# Side-chain swaps in a minibinder against a MarR family regulator

The target was a MarR family DNA-binding transcriptional regulator from Actinomycetes: MSQPVPAPEAAGPGLLYLVKQLELAVRARLDEVLRPVALTPLQYTALTVLERRSGLATAELARNSFVTDQAMADMVVALERRGLIVREGDPRDRRRRVIGLTGPGQELLDRVRDDVTALEERMVSQLNPRDAARFRAYVVACHAALADRPSR

The starting design was a 68-residue minibinder: GSYTAAELERLPFMPLFEYNEYKTLVAMLESEDDDLSPQERRIFGSAARFYERKIEMYKRELEEAERQ

Co-folded model of the target and the binder:
């Protein structure tokens, strides 16, 4: 932060590095939770989005799932091949294809739901409930500070 | 302005993570059992207003889509 004289290494790792370390730990544990159902964390995220919001076009699903349109297009092919999603005509525009979760896709989410919940509980297990709620709100606030500004 | 869950569920263009993040901030700001400092209230309030602007953008997108 300051430029003039280098200080001893008293402060420890910067906050951006700590966030990365936490994300990597979460990813590793989530990969373990999802291995029995052969999902990546991004595939899991896409399915949870569809569980809440059926009928999304690929671009809409990409926005909800933190991936590029190209990455989502590839992922949709893979998930459809497994029978976990389907593509259908959009009732409002027959030339538009929309994506929905299938029964097998829902069952797969149900199978891992408790383990994913337990992982979150484990992550904050050292925090009392009030501090865990504060942590969640601060993570959200930091994310919002870095998010793209909306058009007008 | 706060939004009901029913209103937000009808915004198909709003990414789910933004909905969940907004709900988290609102829950913190409206909790009667929470002793937020003035600084915390300002931080969470500013983030909530950021998401409220995005919600208005999604409402305009929905209105435009419905006119077509």
């Amino acid at each position: 932060m300051s430029q003039p004289v280098p200080a001893p290494e008293a402060a420890g790792p910067g906050l951006l590095y700590l966030v990365k370390q936490l994300e990597l730990a979460v990813r590793a544990r989530l990969d373990e939770v999802l291995r029995p159902v052969a999902l990546t964390p991004l595939q899991y995220t896409a399915l949870t989005v569809l569980e809440r919001r059926s009928g999304l076009a690929t671009a809409e699903l990409a926005r909800n799932s933190f991936v590029t349109d190209q990455a989502m297009a590839d992922m949709v092919v893979a998930l459809e091949r497994r029978g976990l999603i389907v593509r259908e005509g959009d009732p409002r525009d027959r030339r538009r294809r929309v994506i929905g979760l299938t029964g097998p896709g829902q069952e797969l989410l149900d199978r891992v739901r408790d383990d994913v919940t337990a992982l979150e509980e484990r992550m904050v297990s050292q925090l009392n409930p009030r501090d865990a709620a504060r942590f969640r709100a601060y993570v959200v606030a930091c994310h919002a500070a870095l998010a793209d500004r909306p058009s007008r | 302005g706060s939004y009901t869950a029913a209103e937000l569920e009808r915004l198909p263009f709003m990414p789910l993570f933004e909905y969940n993040e907004y709900k988290t901030l609102v829950a913190m700001l409206e909790s009667e059992d929470d002793d937020l400092s003035p600084q915390e209230r300002r931080i969470f309030g500013s983030a909530a207003r950021f998401y409220e602007r995005k919600i208005e953008m999604y409402k305009r997108e929905l209105e435009e889509a419905e006119r077509q």

The site combined a target helix running from Arg130 to Ala147 with a patch around Val49, Arg52, Arg53, Asn64 and Phe66. The binder's second and third helices lay against that alanine-rich helix, while the start of its second helix and the preceding loop met the patch.

All structures and binding effects were modelled on a computer, and none was measured. Each round compared one swap with the incumbent, the best design up to that point.

## Round 1: E21N

Predicted affinity rose sharply with E21N, in the binder's second helix. Glu21 had rested against target Val140 and His143 and hydrogen-bonded to the histidine, whereas Asn21 kept only the Val140 contact. Binder Tyr51 also lost touch with target Ala144. These losses did not explain the gain, although a short, neutral side chain may be easier than a charged one to shield from water beside a valine. The swap was carried forward.

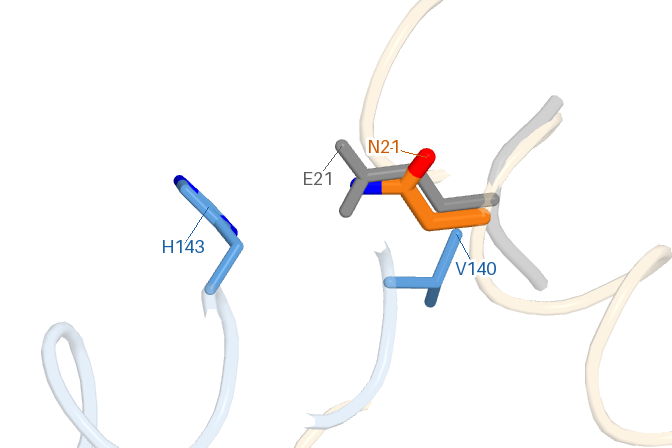
E21N beside target Val140 and His143, with the old side chain in gray, the new one in orange and target residues in blue. Throughout, dashed lines are the polar contacts of just the one model drawn; the discussion ignores those that don't recur across predictions.

## Round 2: D34I

The loop swap D34I left computed binding about the same. Asp34 had no stable partner on the target. Ile34 reached target Arg130, binder Asp33 gained a backbone hydrogen bond to that arginine, and binder Tyr51 again met target Ala144. The added contacts brought no clear benefit, and the incumbent stayed.

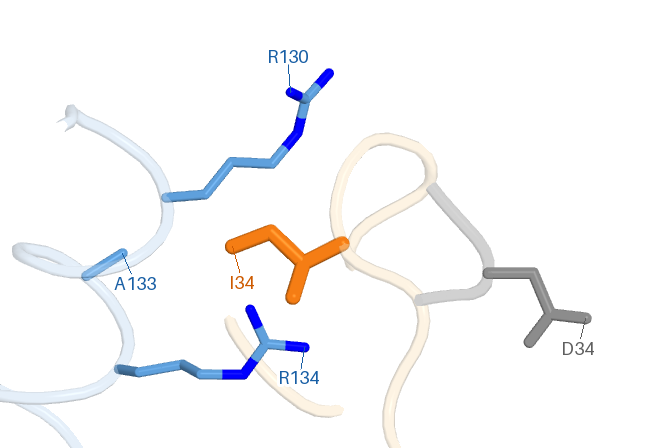
D34I near target Arg130, Ala133 and Arg134, with the old binder superimposed on the new pose.

## Round 3: L36M

The calculation was essentially indifferent to L36M, in the same loop. Leu36 had only grazed target Arg134, and the flexible methionine settled against it more fully. Meanwhile, binder Phe44 traded its contact with target Ala141 for one with Arg134. The changes may have offset each other, and Leu36 was retained.

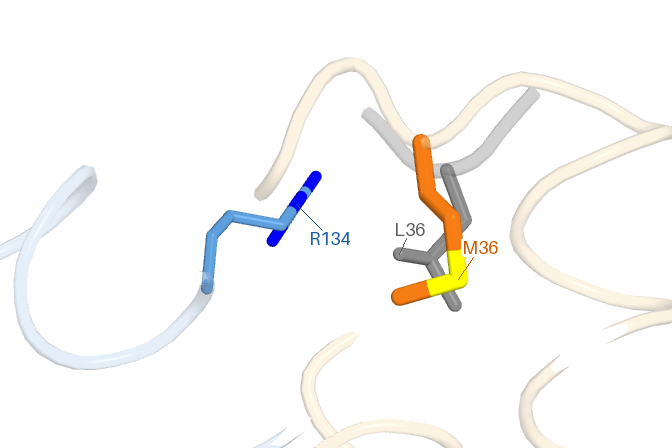
L36M next to target Arg134.

## Round 4: N20D

Computed binding went up with N20D, in the second helix. Asn20 had made no lasting contact, but Asp20 formed a salt bridge with target Arg52. The two side chains are nearly the same size, so the gain probably came from placing a negative charge near the arginine. The new incumbent carried both E21N and N20D.

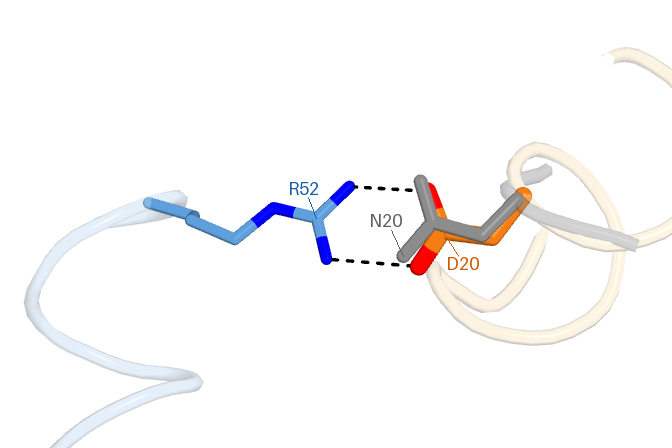
N20D with target Arg52.

## Round 5: F44Q

F44Q, in the third helix, was strongly disfavored by the calculation. Phe44 had covered target Ala137, Tyr138 and Ala141, of which Gln44 reached only Ala137. Binder Glu40 also stopped nestling against target Arg134 and Tyr138. A polar amide was presumably a poor substitute for an aromatic ring on this largely nonpolar surface, and the swap was dropped.

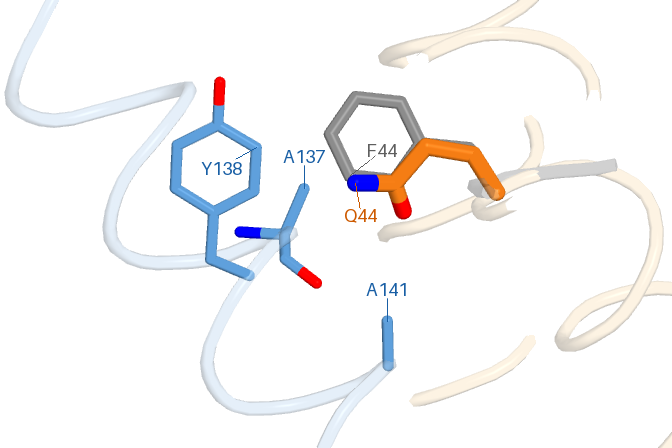
F44Q with target Ala137, Tyr138 and Ala141.

## Round 6: F17E

Predicted affinity fell with F17E, near the start of the second helix. Phe17 had touched both Phe66 and His143 of the target, while Glu17 kept only Phe66. New backbone hydrogen bonds, from binder Leu8 and Leu11 to target Arg53 and from binder Pro12 to target Asn64, did not compensate. A ring likely suited these aromatic neighbors better than a carboxylate did. Phe17 stayed.

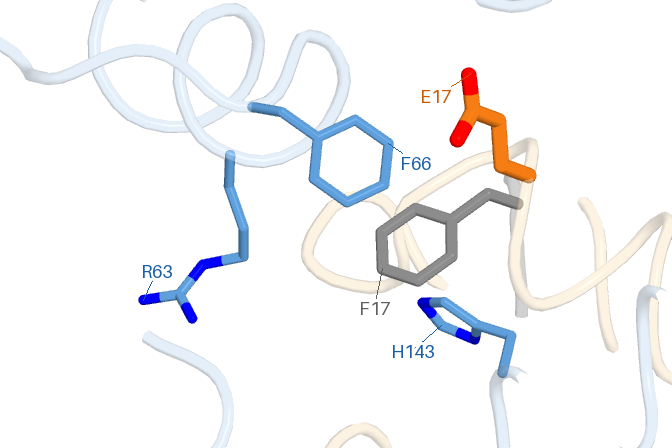
F17E among target Arg63, Phe66 and His143.

## Round 7: D20S

With D20S, computed binding went down. The salt bridge to target Arg52 gave way to a glancing contact from the small, neutral serine. Nearby, binder Leu16 lost target Val49 and Arg52, and binder Met14 exchanged its backbone hydrogen bond to target Arg53 for packing against target Arg53 and Leu56. The result supported a role for the charge of Asp20, which was kept.

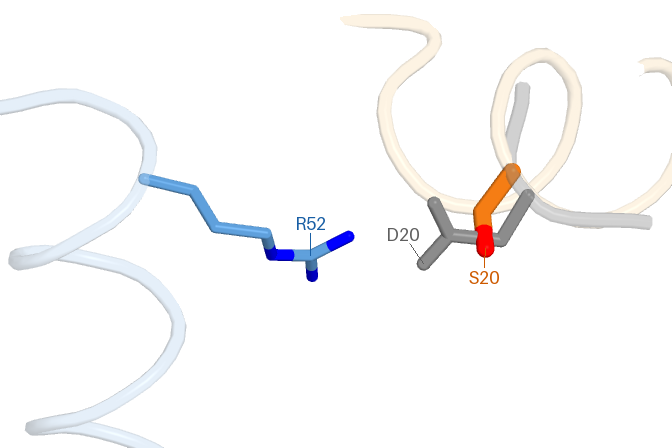
D20S beside target Arg52.

## Round 8: A47Y

The calculation disfavored A47Y, in the third helix. Ala47 had sat against target Ala141, and tyrosine extended that contact to Ala144, Ala145 and Pro150. Binder Leu11 gained a backbone hydrogen bond to target Arg53. However, binder Phe50 lost target Ala144 and Ala147, and the binder's own Arg53 lost its salt bridge to target Asp148. The large ring appeared to displace useful neighbors, and the incumbent stood.

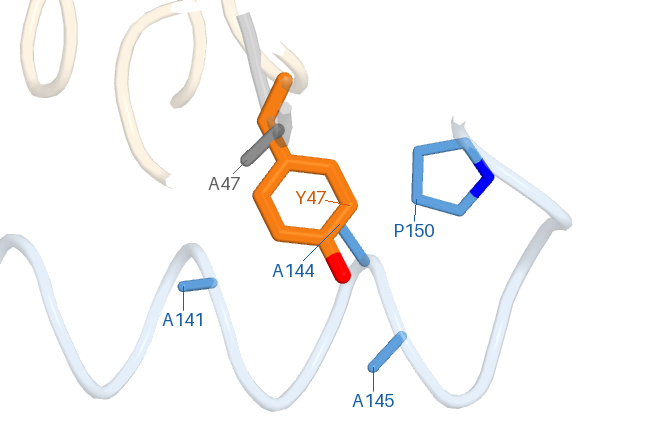
A47Y with target Ala141, Ala144, Ala145 and Pro150.

## Round 9: F17Y

Predicted affinity held roughly steady with F17Y. Tyr17 preserved the contact with target Phe66 but not the one with His143. Glutamate had shown the same contact pattern and fared worse, which suggested that an aromatic ring mattered more here than reaching the histidine. The incumbent kept Phe17.

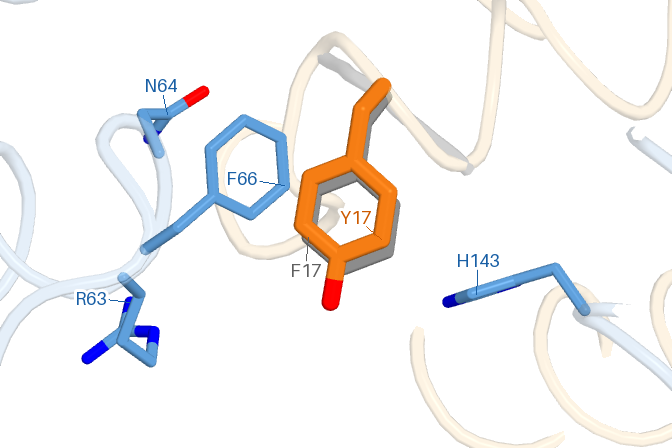
F17Y among target Arg63, Asn64, Phe66 and His143.

## Round 10: L36F

L36F lowered computed binding. Phe36 leaned on target Arg134, which leucine had only brushed, but binder Asp34 lost a salt bridge to that arginine and binder Glu40 no longer lay against it. Methionine had made a similar contact without penalty, so the rigid, bulky ring may have crowded the arginine's acidic partners. The swap was set aside.

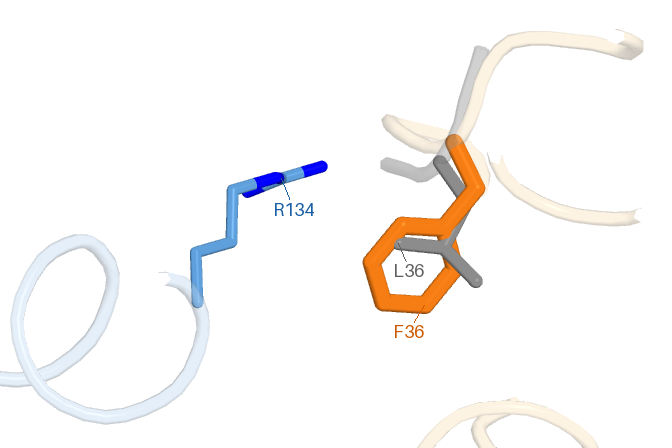
L36F next to target Arg134.

## Round 11: F44W

Predicted affinity declined with F44W. Trp44 still met target Ala137 and Tyr138 but gave up Ala141, and binder Glu40 lost its packing against Tyr138. The penalty was smaller than with glutamine, consistent with a surface that preferred an aromatic ring and fitted phenylalanine better than the larger indole. Phe44 remained.

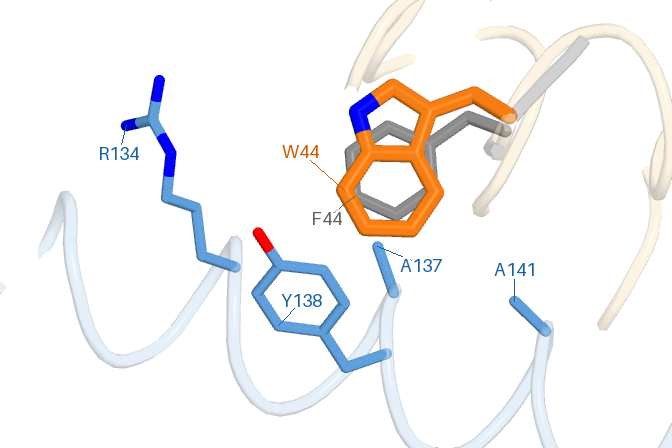
F44W with target Arg134, Ala137, Tyr138 and Ala141.

## Round 12: N21R

N21R was disfavored by the calculation. Arg21 kept the contact with target Val140 and reached on to His143, forming a hydrogen bond, while binder Phe17 lost that histidine. Glutamate and arginine thus both bonded to His143, and both trailed asparagine. This position seemed to suit a short, neutral residue better than a long one of either charge, and Asn21 was retained.

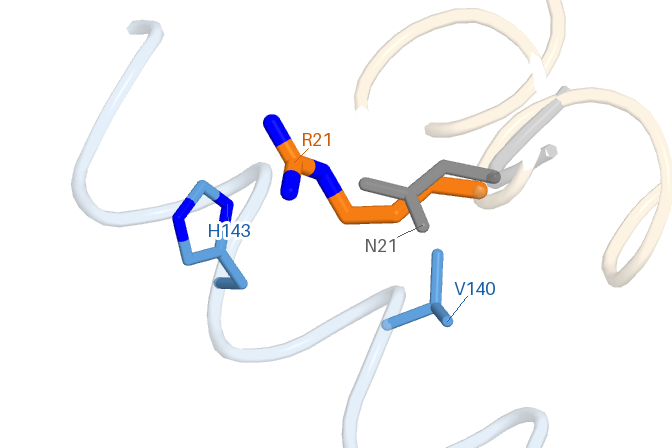
N21R beside target Val140 and His143.

## Round 13: F17L

Computed binding dropped with F17L. Leu17 lost target Phe66 and only skimmed Asn64 and His143, and binder Met14 lost its backbone hydrogen bond to target Arg53. Gains elsewhere, including a salt bridge from binder Glu18 to target Arg63, fell short. Hydrophobicity alone apparently could not replace an aromatic ring, and the incumbent was unchanged.

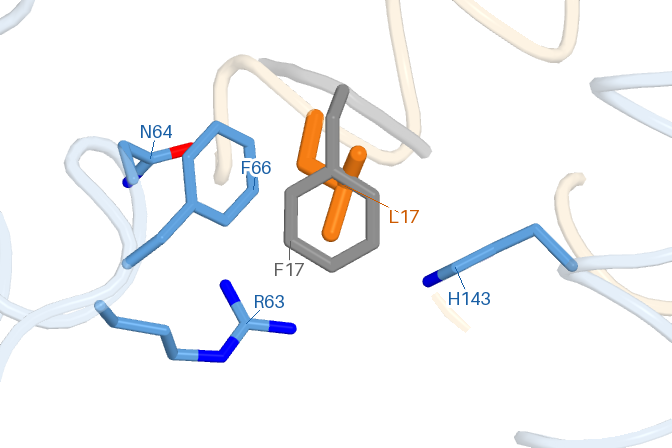
F17L among target Arg63, Asn64, Phe66 and His143.

## Round 14: A47W

Predicted affinity fell steeply with A47W. Tryptophan spread from target Ala141 onto Ala144, Ala145 and Arg149. As with tyrosine, binder Phe50 lost target Ala144 and Ala147, and the salt bridge between binder Arg53 and target Asp148 broke. The heavier penalty for the larger ring suggested that the helices needed to approach closely here. Ala47 stayed.

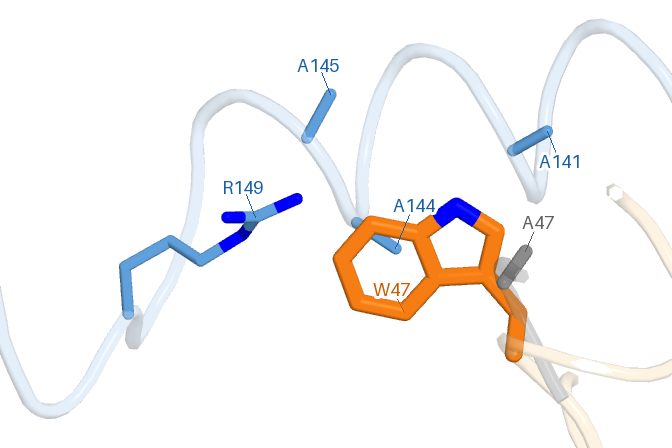
A47W with target Ala141, Ala144, Ala145 and Arg149.

## Round 15: L16D

L16D made little difference to computed binding. Leu16, in the second helix, had lain against target Val49, Arg52 and Arg53. Asp16 gave up Val49 but formed salt bridges with both arginines and kept the backbone hydrogen bond to target Asn64, while binder Phe17 lost target His143. Charge pairing seemed to make up for the lost nonpolar contact without surpassing it, and Leu16 was kept.

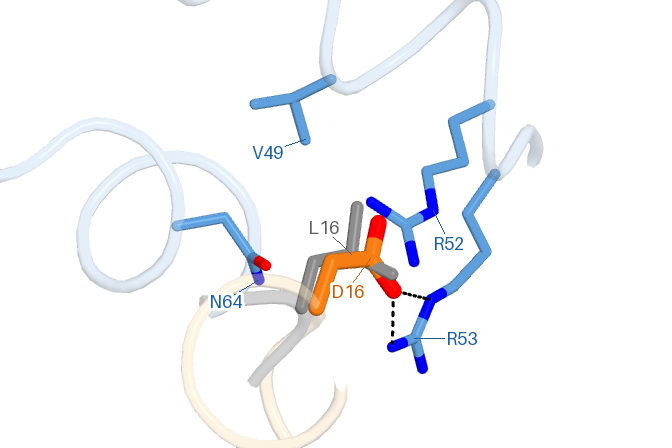
L16D among target Val49, Arg52, Arg53 and Asn64.

## Round 16: D20T

The calculation heavily disfavored D20T. Thr20 lost the salt bridge to target Arg52 and found no other stable partner. Binder Leu16 came away from target Val49 and Arg53, and the backbone hydrogen bond of binder Met14 moved from target Arg53 to Asn64. Threonine's branched side chain is poorly suited to helices, which may explain why it cost more than the equally neutral serine. Asp20 remained.

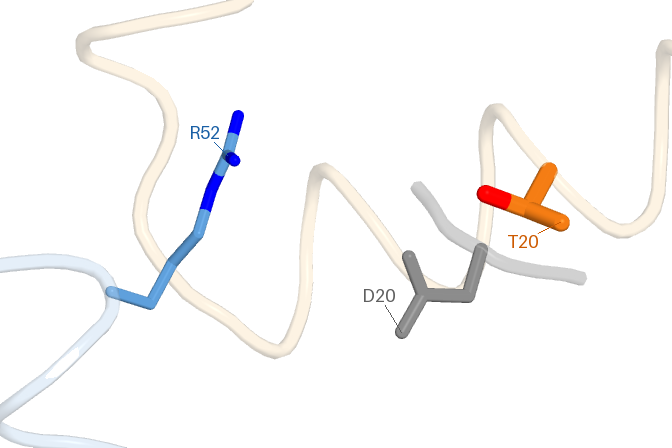
D20T beside target Arg52.

## Round 17: Y51V

Computed binding went down with Y51V, in the third helix. Tyr51 had rested on target Ala144, which the shorter valine scarcely reached. Binder Lys54 and Met57 picked up target Pro150, but binder Phe50 and Arg53 lost their contacts with target Asp148, and binder Glu40 lost its packing against target Tyr138. The tyrosine may have helped to seat this helix, and it was retained.

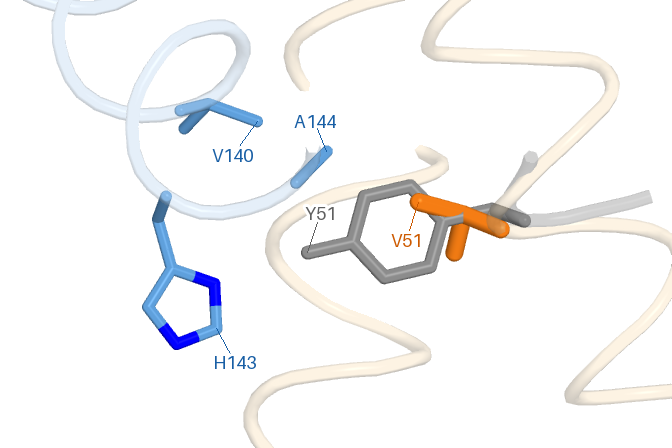
Y51V near target Val140, His143 and Ala144.

## Round 18: Y19K

Predicted affinity rose with Y19K, in the second helix. Tyr19 had made only marginal contact with target Arg52, and Lys19 placed a positive charge near the likewise positive target Arg53. Binder Met14 lost its backbone hydrogen bond to that residue, and binder Phe17 lost target His143. The contacts did not account for the improvement. The swap joined the incumbent.

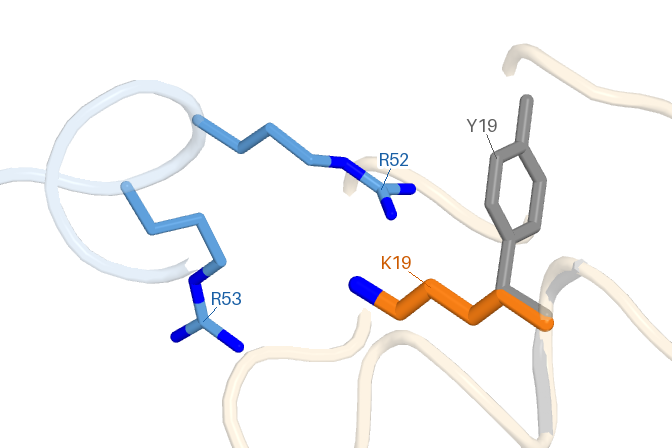
Y19K with target Arg52 and Arg53.

## The design with Y19K, N20D and E21N

The best design combined Y19K, N20D and E21N, and its predicted affinity was far above that of the start: GSYTAAELERLPFMPLFEKDNYKTLVAMLESEDDDLSPQERRIFGSAARFYERKIEMYKRELEEAERQ

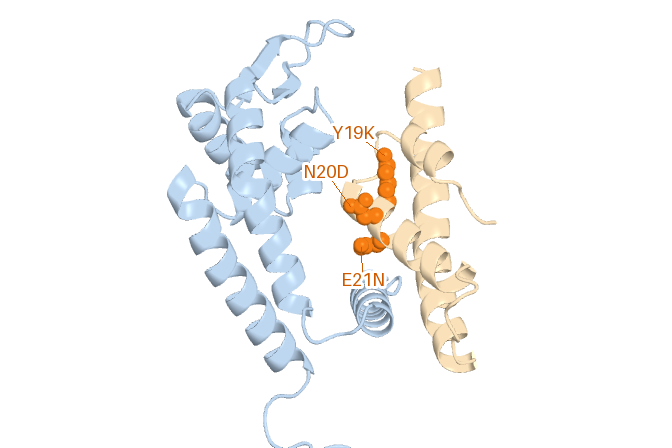
The whole final complex, with the target in pale blue, the binder in pale orange and the side chains changed by Y19K, N20D and E21N as orange spheres.

## What the predictions favored

In the confidently modelled final interface, binder Thr24, Leu25, Met28, Ile43, Phe44, Ala47 and Phe50 covered the target helix from Ala133 to Ala147. Salt bridges flanked this strip, from binder Asp34 and Glu40 to target Arg134 and from binder Arg53 to target Asp148. Where swaps were tested along it, the predictions favored phenylalanine at binder position 44, a small residue at 47, tyrosine over valine at 51, and short, neutral asparagine at 21, facing target Val140.

At the other patch, they favored aspartate at binder position 20 to pair with target Arg52, and an aromatic ring at 17 against target Phe66. Position 16 accepted either leucine or aspartate, and lysine was preferred to tyrosine at 19 for reasons that remained unclear.

The predictions argued against large rings at binder positions 36 and 47, glutamine or tryptophan at 44, long charged side chains at 21, and removal of either the ring at 17 or the charge at 20. Added contacts did not raise computed binding when neighboring residues lost their own hold on the target.